Substitutions in a minibinder designed against a Klebsiella pneumoniae fimbrial protein

The target is a fimbrial protein from Klebsiella pneumoniae.

Target sequence: MKRIVVYLPDDPLWMLTTLRRAARLLDEALPPLPMLILSRSPAIWLWQTLLYQVSHPDRLHNVHTAPADLSCAELAHRLENAPRLERLAGEAALIHGKRVVGLTHAELKVILALLQGQTIGEQAQRLGLSQKTLYTQRLAGVKKLVECHPHLAPAFRARCRAHPQTH

Starting binder sequence: MSEEDIEIFELPEFIEIEEGEEVEILFIRGGPDEESDVSMLVYKKDGKLKARIYKGKKTPKEQVEKLIELFNELKKIRES

The two are predicted to dock like this:
């Protein structure tokens, strides 16, 4: 197998579920394979989020990215020419500072559970964590996701409105 | 006819590679659950480029059609 190509859709649940699956494939593939991720996500967000999800960060050197909205003809020509994700993320960090904008492992888990309809109470019971800890992770993760994906903000705010914060 | 080079299956737990198949690309597009996922395995066999599409029961038809279109574009490039 010469490469894997992963499409990240615009739907928040599908995007994050697929990204988590991509991270799992990066860890599990033997031998390690080049991966092309088709995405609307900013490269620095994608890079940092993957860094938090993988067990083998050295495998991220072979991750490339291209826009998700390429035509089939454009994609067919770009399969060999997409830039390395690490390079694009590094260039963005030089321009925009060294802020952490990616989702941590904990933030991704809480957000996926939210998008799948689980309450904070249900997550707390399942994970053995306080509701305050889970609310903190949700708030941090939603903020990061919305800042990097403004088109997803209405969906996340609607879901957060249905569950009051704990103080 | 390009559709003779494409096979469509239900998405299995594991994708198996058969004898004589040289895999080029695995395309993956996730859905909200496993029943909405779709994948395409692009491979060479007997010097010809072929594909197998694996879809879930809920996979939107447009996603399968888009993978078929992509395969046909890859064939044009490889055979031109």
């Amino acid at each position: 197998m010469k490469r894997i190509v992963v499409y990240l859709p615009d739907d928040p649940l599908w995007m994050l579920t697929t990204l988590r699956r991509a991270a799992r494939l990066l860890d599990e593939a033997l031998p390690p394979l080049p991966m092309l991720i088709l995405s609307r996500s900013p490269a620095i967000w994608l890079w940092q989020t993957l860094l938090y999800q993988v067990s083998h960060p050295d495998r991220l050197h072979n991750v490339h990215t291209a826009p998700a909205d390429l035509s089939c003809a454009e994609l067919a020509h770009r399969l060999e020419n997409a830039p390395r994700l690490e390079r694009l993320a590094g260039e963005a960090a030089l321009i925009h500072g060294k802020r952490v904008v990616g989702l941590t492992h904990a933030e991704l888990k809480v957000i996926l559970a939210l998008l799948q309809g689980q309450t904070i109470g249900e997550q707390a019971q399942r994970l053995g964590l306080s509701q305050k800890t889970l609310y903190t992770q949700r708030l941090a993760g939603v903020k990061k996701l919305v800042e990097c994906h403004p088109h997803l903000a209405p969906a996340f705010r609607a879901r957060c409105r249905a569950h009051p914060q704990t103080h | 006819m390009s559709e003779e080079d494409i096979e469509i299956f239900e998405l299995p737990e594991f994708i198996e590679i058969e004898e004589g198949e040289e895999v080029e690309i695995l395309f993956i597009r996730g859905g909200p659950d496993e029943e909405s996922d779709v994948s395409m395995l692009v491979y060479k066999k007997d010097g010809k480029l072929k594909a197998r599409i694996y879809k879930g029961k809920k996979t939107p038809k447009e996603q399968v059609e888009k993978l078929i279109e992509l395969f046909n574009e890859l064939k044009k490039i490889r055979e031109s």

All structures here are predicted, and the binding outcomes are computed from their interfaces rather than measured.

1. The first step changes binder Leu26 to Phe and Phe27 to Glu, both in the second strand. Predicted engagement of the target wanes sharply, and the starting design remains the parent sequence. Phe27 packs against target Val5 and Leu79, whereas Glu only grazes Val5 and Tyr7. Phe26 loses the backbone hydrogen bond to target Arg3. A charge on a hydrophobic patch and weaker strand pairing could both contribute.

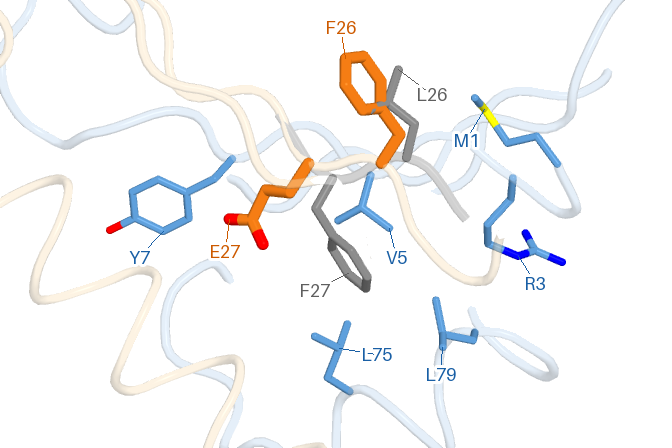
Leu26 to Phe and Phe27 to Glu near target Met1, Arg3, Val5 and Leu79, with old side chains gray, new ones orange and target residues blue. Here and below, any dashes link polar atoms that lie close in one sampled model; the discussion ignores those that don't recur across predictions.

2. Relative to the parent sequence, Glu24 to Arg in the strand with Leu74 to Tyr in the helix gives a roughly equivalent predicted binder, which is not retained. Arg24 keeps the backbone bonds to target Lys2 and Arg3 but loses the salt bridge to Lys2. Tyr74 stays against target Leu79 and trades Ala76 for a hydrogen bond to Glu80. The effects may cancel, or both may be small.

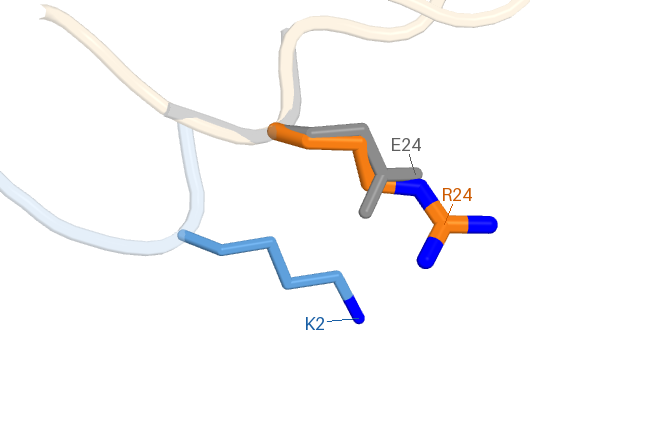
Glu24 to Arg beside target Lys2.

3. If strand residue Arg29 is changed to Lys and helix residue Glu69 to Lys, predicted binding goes down, and the parent sequence stands. Lys29 still lies against target Tyr7, but Lys69 has little of the glutamate's contact with target Cys72. Binder Glu24 also loses its salt bridge and backbone bond to target Lys2, suggesting a disturbance beyond the substituted sites.

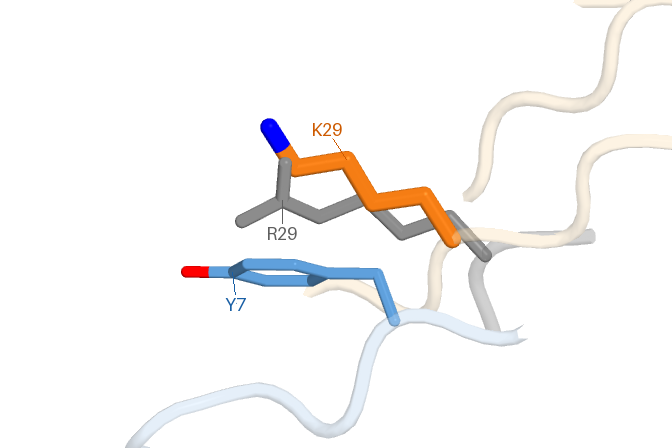
Arg29 to Lys beside target Tyr7.

4. With Leu67 to Ala and Glu69 to His, both in the helix, modelled engagement weakens, and the pair is dropped. Neither residue at 67 holds a steady target contact, and His69 still meets target Cys72. The local contacts therefore explain little, although binder Gly30 loses its hydrogen bond to target Thr18 and the Lys2 salt bridge disappears.

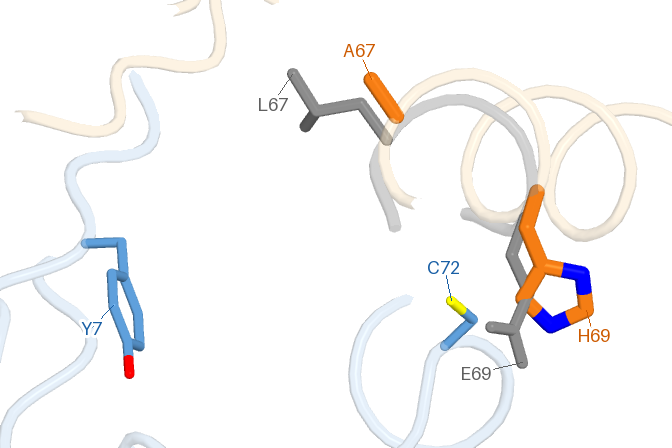
Leu67 to Ala and Glu69 to His near target Tyr7 and Cys72.

5. Phe14 to Asp in a loop, with Leu26 to Ile, yields a poorer predicted binder than the parent sequence and is discarded. Position 14 has no stable contact before or after. Ile26 preserves the backbone bonds to target Arg3 and Val5, but it loses the packing on target Met1, as does binder Val23. Branching close to the backbone may suit this site less well than leucine's shape.

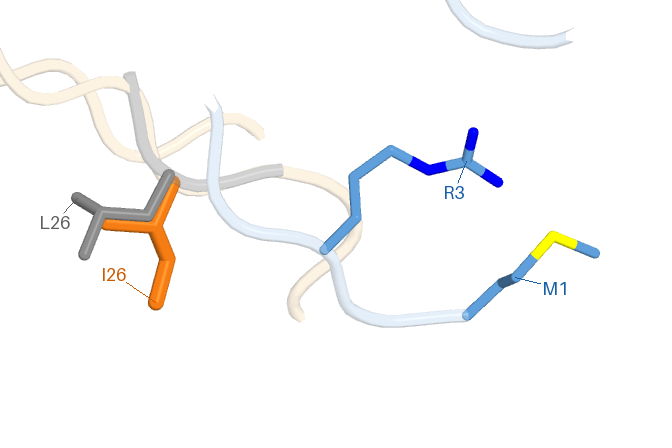
Leu26 to Ile near target Met1 and Arg3.

6. When Leu26 becomes Tyr and helix residue Leu70 becomes Val, computed binding falls, so neither is kept. Tyr26 maintains the strand pairing but leaves target Met1. Leu70 rests on target Cys72 and Leu75, which the shorter valine scarcely reaches. Both substitutions thin the hydrophobic contact, a plausible reason for the decline.

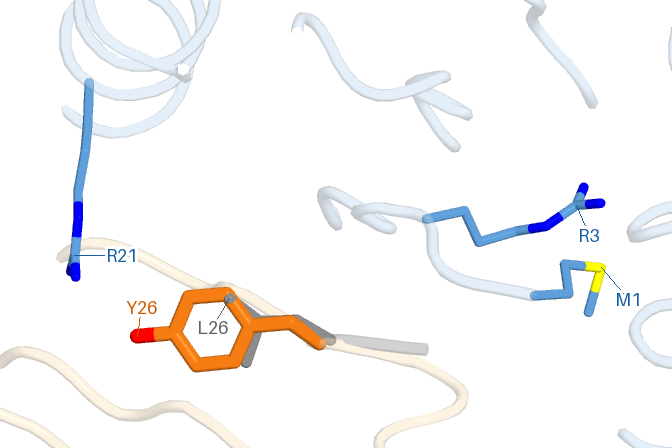
Leu26 to Tyr near target Met1, Arg3 and Arg21.

7. For Arg29 to Lys combined with Ser36 to Asp in a loop, predicted engagement drops steeply, and the variant is set aside. Lys29 keeps target Tyr7 and adds Trp14, while Asp36 largely gives up the serine's contact with Trp14. The salt bridge to target Lys2 is also lost. These modest changes do not readily account for so large a fall.

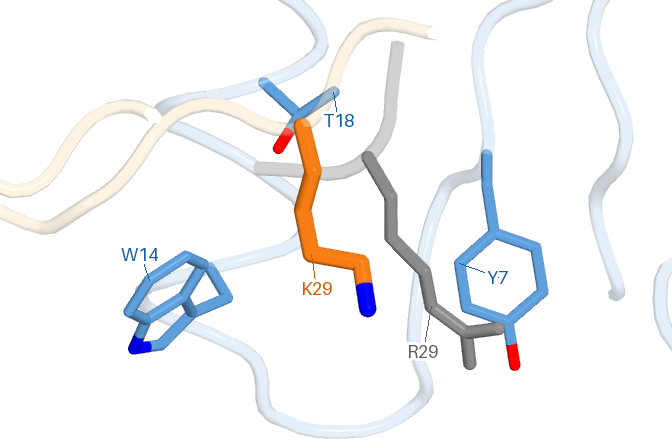
Arg29 to Lys near target Tyr7, Trp14 and Thr18.

8. Against the parent sequence, Arg29 to Asp with Glu69 to Ile makes a poorer binder in the prediction and is not adopted. Asp29 still contacts target Tyr7, and Ile69 still contacts target Cys72. Only the hydrogen bond from binder Gly30 to target Thr18 is lost. Arginine's long, cationic side chain may suit the tyrosine ring better, but this step does not isolate it.

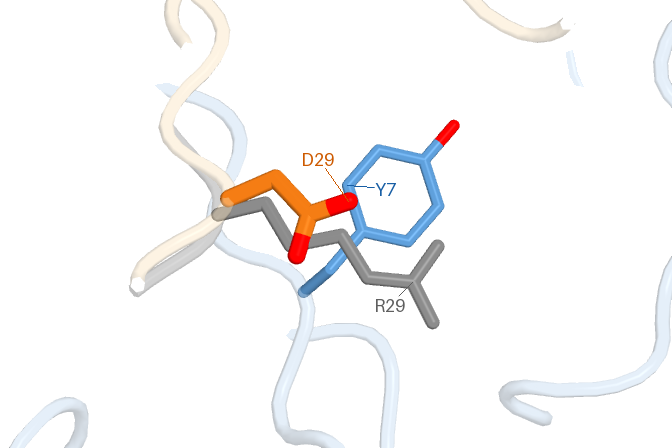
Arg29 to Asp beside target Tyr7.

9. If Glu24 is changed to Lys and helix residue Glu73 to Pro, expected binding goes far down, and the parent sequence is kept. The binder shifts on the target. Lys24 loses all contact with the like-charged target Lys2, and Pro73 leaves target Cys72 and Ala73. Proline lacks the amide hydrogen used in helical bonding, so it may distort this part of the binder.

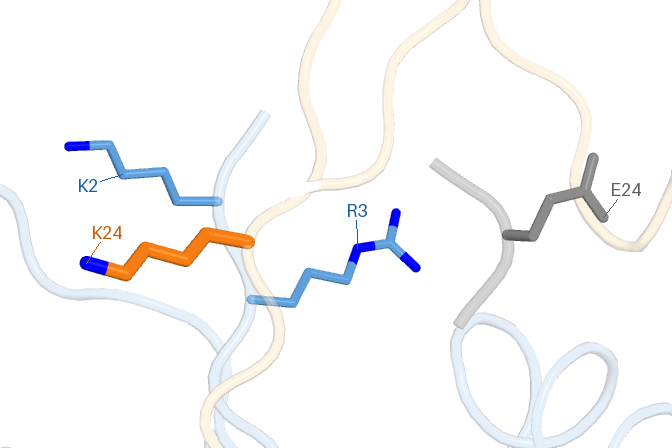
Glu24 to Lys near target Lys2 and Arg3, with the old binder laid onto the new pose.

10. With Gly31 to Leu in a loop and Ile77 to Lys in the helix, predicted engagement wanes, and both are rejected. Position 31 touches the target only lightly in either form. Lys77 exchanges packing on target Ala76 and His77 for a hydrogen bond to the Ala76 backbone and a salt bridge to Glu80. These exposed polar bonds may not repay the lost packing, and contacts with target Met1 and Lys2 also diminish.

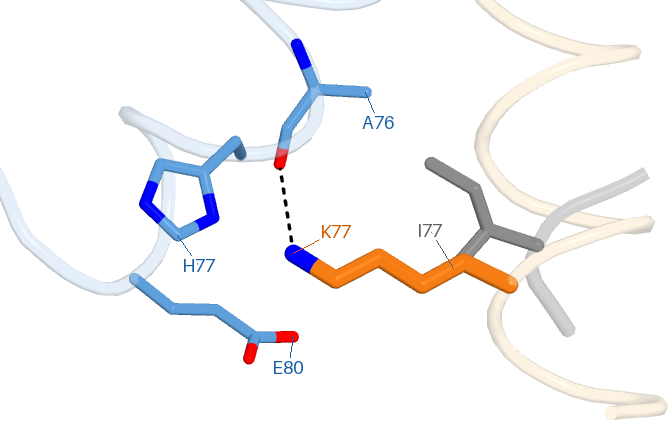
Ile77 to Lys near target Ala76, His77 and Glu80.

11. Glu24 to Arg with Phe27 to Leu makes a much poorer predicted binder than the parent sequence, which stays in place. Leu27 holds target Val5 but no longer reaches Leu79. Arg24 loses target Lys2, and binder Val23 and Leu26 come away from target Met1. Because Arg24 is tolerated in step 2, the missing aromatic ring is the likelier cause, though Tyr74 may have compensated there.

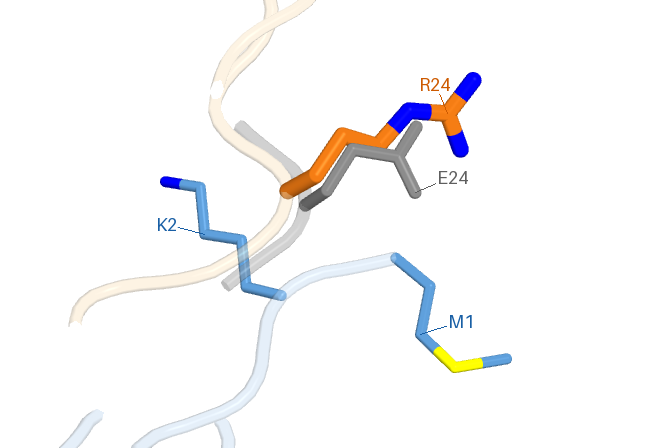
Glu24 to Arg near target Met1 and Lys2.

12. When Val23 becomes Pro in the strand and Leu67 becomes Phe in the helix, predicted binding goes up, and this variant becomes the parent sequence. Pro23 keeps the packing on target Met1 and adds a backbone hydrogen bond to it, while binder Leu41 also moves against Met1. Phe67 reaches target Tyr7, with which leucine has no steady contact. A more rigid strand end and the new aromatic contact may each help.

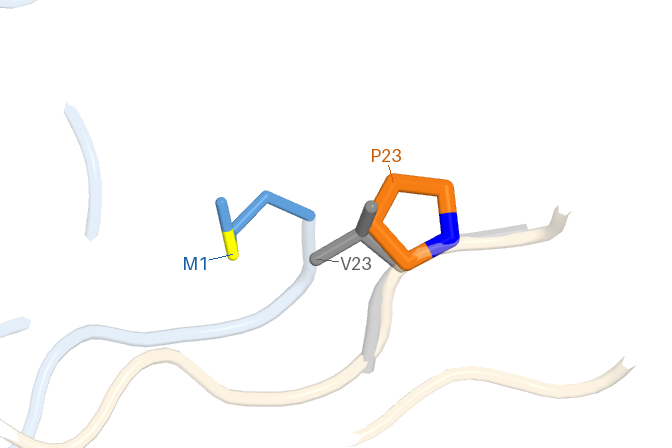
Val23 to Pro beside target Met1.

13. For Phe67 to Ile with Glu73 to Phe, modelled engagement declines, and the pair is not carried forward. Ile67 loses target Tyr7, consistent with a need for the longer aromatic side chain. Phe73 adds target Ala76 to its contacts with Cys72 and Ala73, but binder Leu74 and Ile77 both lose Ala76. The new ring may simply displace its neighbors.

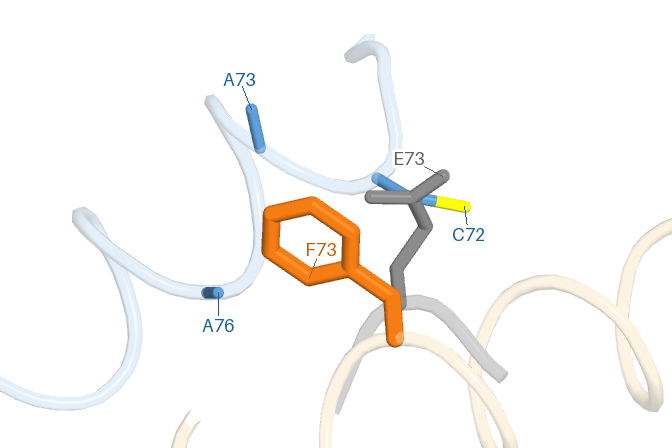
Glu73 to Phe near target Cys72, Ala73 and Ala76.

14. Relative to the parent sequence, Pro60 to Ser in a loop with Gln63 to Glu in the helix gives a comparable predicted binder and is not retained. Neither Pro60 nor Ser60 has a steady contact in this background, and Glu63 loses only a glancing touch on target Trp14. Both positions appear peripheral.

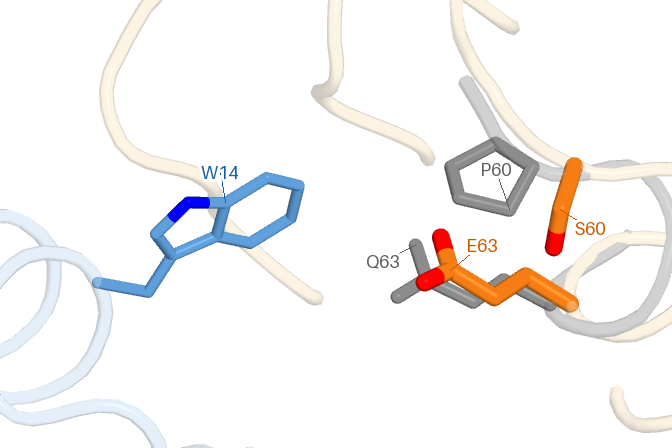
Pro60 to Ser and Gln63 to Glu near target Trp14.

15. If Arg29 is changed to Lys and helix residue Lys66 to Asp, computed binding falls sharply, and the parent sequence stands. The binder moves, with Lys29 leaving target Tyr7 and the short Asp66 losing the lysine's contact with target Cys72. The contacts gained in step 12 disappear too. All three Lys29 variants fare worse in prediction, which points toward arginine here, although each carries a second substitution.

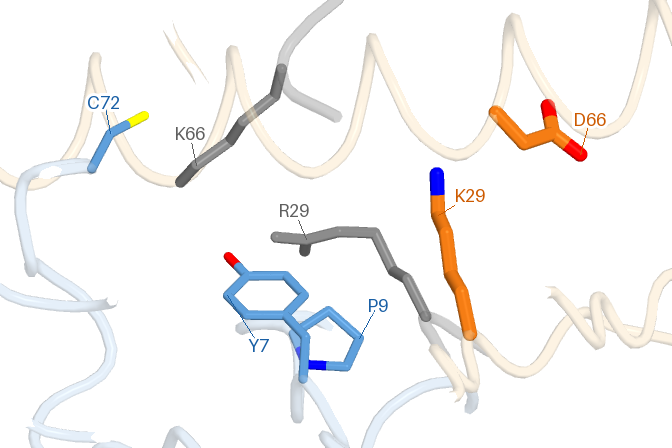
Arg29 to Lys and Lys66 to Asp near target Tyr7, Pro9 and Cys72.

16. With Lys66 to Tyr and Leu74 to Ile, predicted engagement intensifies, and both enter the parent sequence. Tyr66 keeps target Cys72 and adds packing and a hydrogen bond to target Tyr7. Ile74 touches target Ala76 and Leu79, where the parent's leucine reaches only Ala76. Fuller coverage of this largely hydrophobic surface appears to outweigh a lost salt bridge between binder Asp37 and target Arg21.

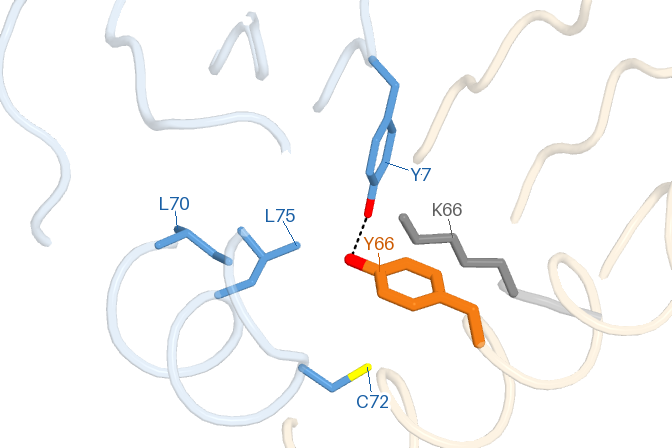
Lys66 to Tyr near target Tyr7, Leu70, Cys72 and Leu75.

17. Glu34 to Lys in a loop, with Ile77 to Leu, makes a predicted binder about equal to the parent sequence, which is kept. Position 34 has no steady target contact with either charge. Leu77 packs on target Ala76 and His77 as isoleucine does, suggesting that either aliphatic shape fits.

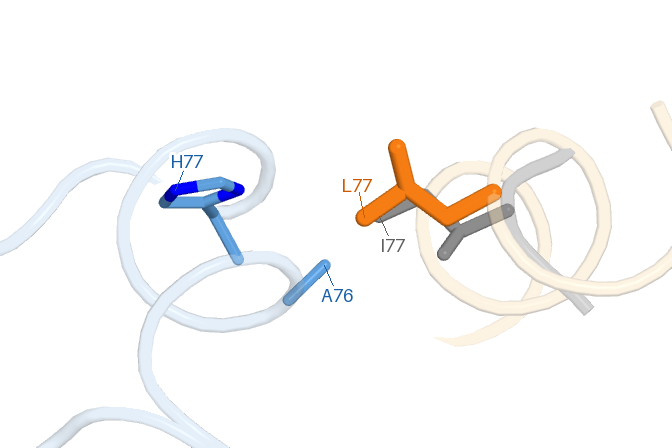
Ile77 to Leu beside target Ala76 and His77.

18. When loop residue Ser36 becomes His and Ile77 becomes Leu, predicted binding stays about level, and neither is adopted. Position 36 makes no stable contact in either form, and Leu77 again preserves the packing on target Ala76 and His77. Binder Pro32 swaps a backbone hydrogen bond to target Trp14 for packing against it, with no evident consequence.

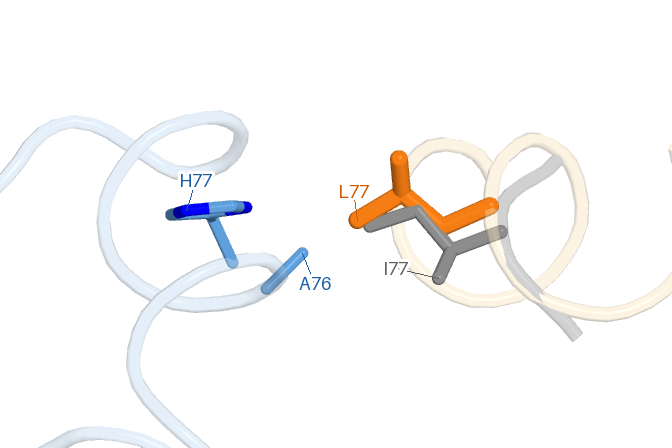
Ile77 to Leu near target Ala76 and His77.

The best design comes from step 16 and carries Val23 to Pro, Lys66 to Tyr, Leu67 to Phe and Leu74 to Ile. Its predicted binding is far better than that of the starting design, and its interface is modelled with confidence.

Final binder sequence: MSEEDIEIFELPEFIEIEEGEEPEILFIRGGPDEESDVSMLVYKKDGKLKARIYKGKKTPKEQVEYFIELFNEIKKIRES

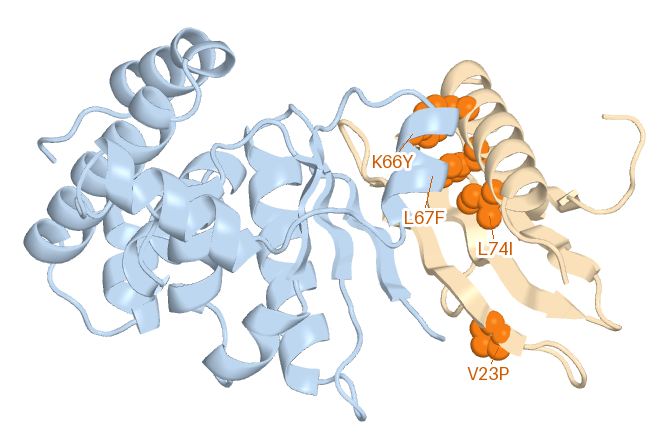
The final complex, with the target pale blue, the binder pale orange and side chains that differ from the start as orange spheres.

Because every step pairs two substitutions, the preferences at single positions are inferences. The predictions favor a binder strand that pairs, backbone to backbone, with the target from Met1 to Tyr7. Along that strand they favor Pro23 and Leu26 against target Met1, and an aromatic Phe27 spanning target Val5, Tyr7 and Leu79. Binder Ile28 continues the pairing, and Arg29 lies against target Tyr7. Glu24 complements target Lys2, though its salt bridge can be lost without a net penalty in at least one setting.

On the binder helix, the predictions favor aromatic residues at 66 and 67 around target Tyr7, and sizeable aliphatic residues at 70, 74 and 77 over target Cys72, Leu75, Ala76, His77 and Leu79. Either Ile or Leu serves at 77, and the glutamates at 69 and 73 fare better than the variants replacing them. Binder positions 34, 60 and 63 appear tolerant. The predictions argue against replacing Leu26 or Arg29, removing the ring at 27 or 67, shortening 66 or 70, placing proline at 73, and trading hydrophobic packing for charge at 27 or 77.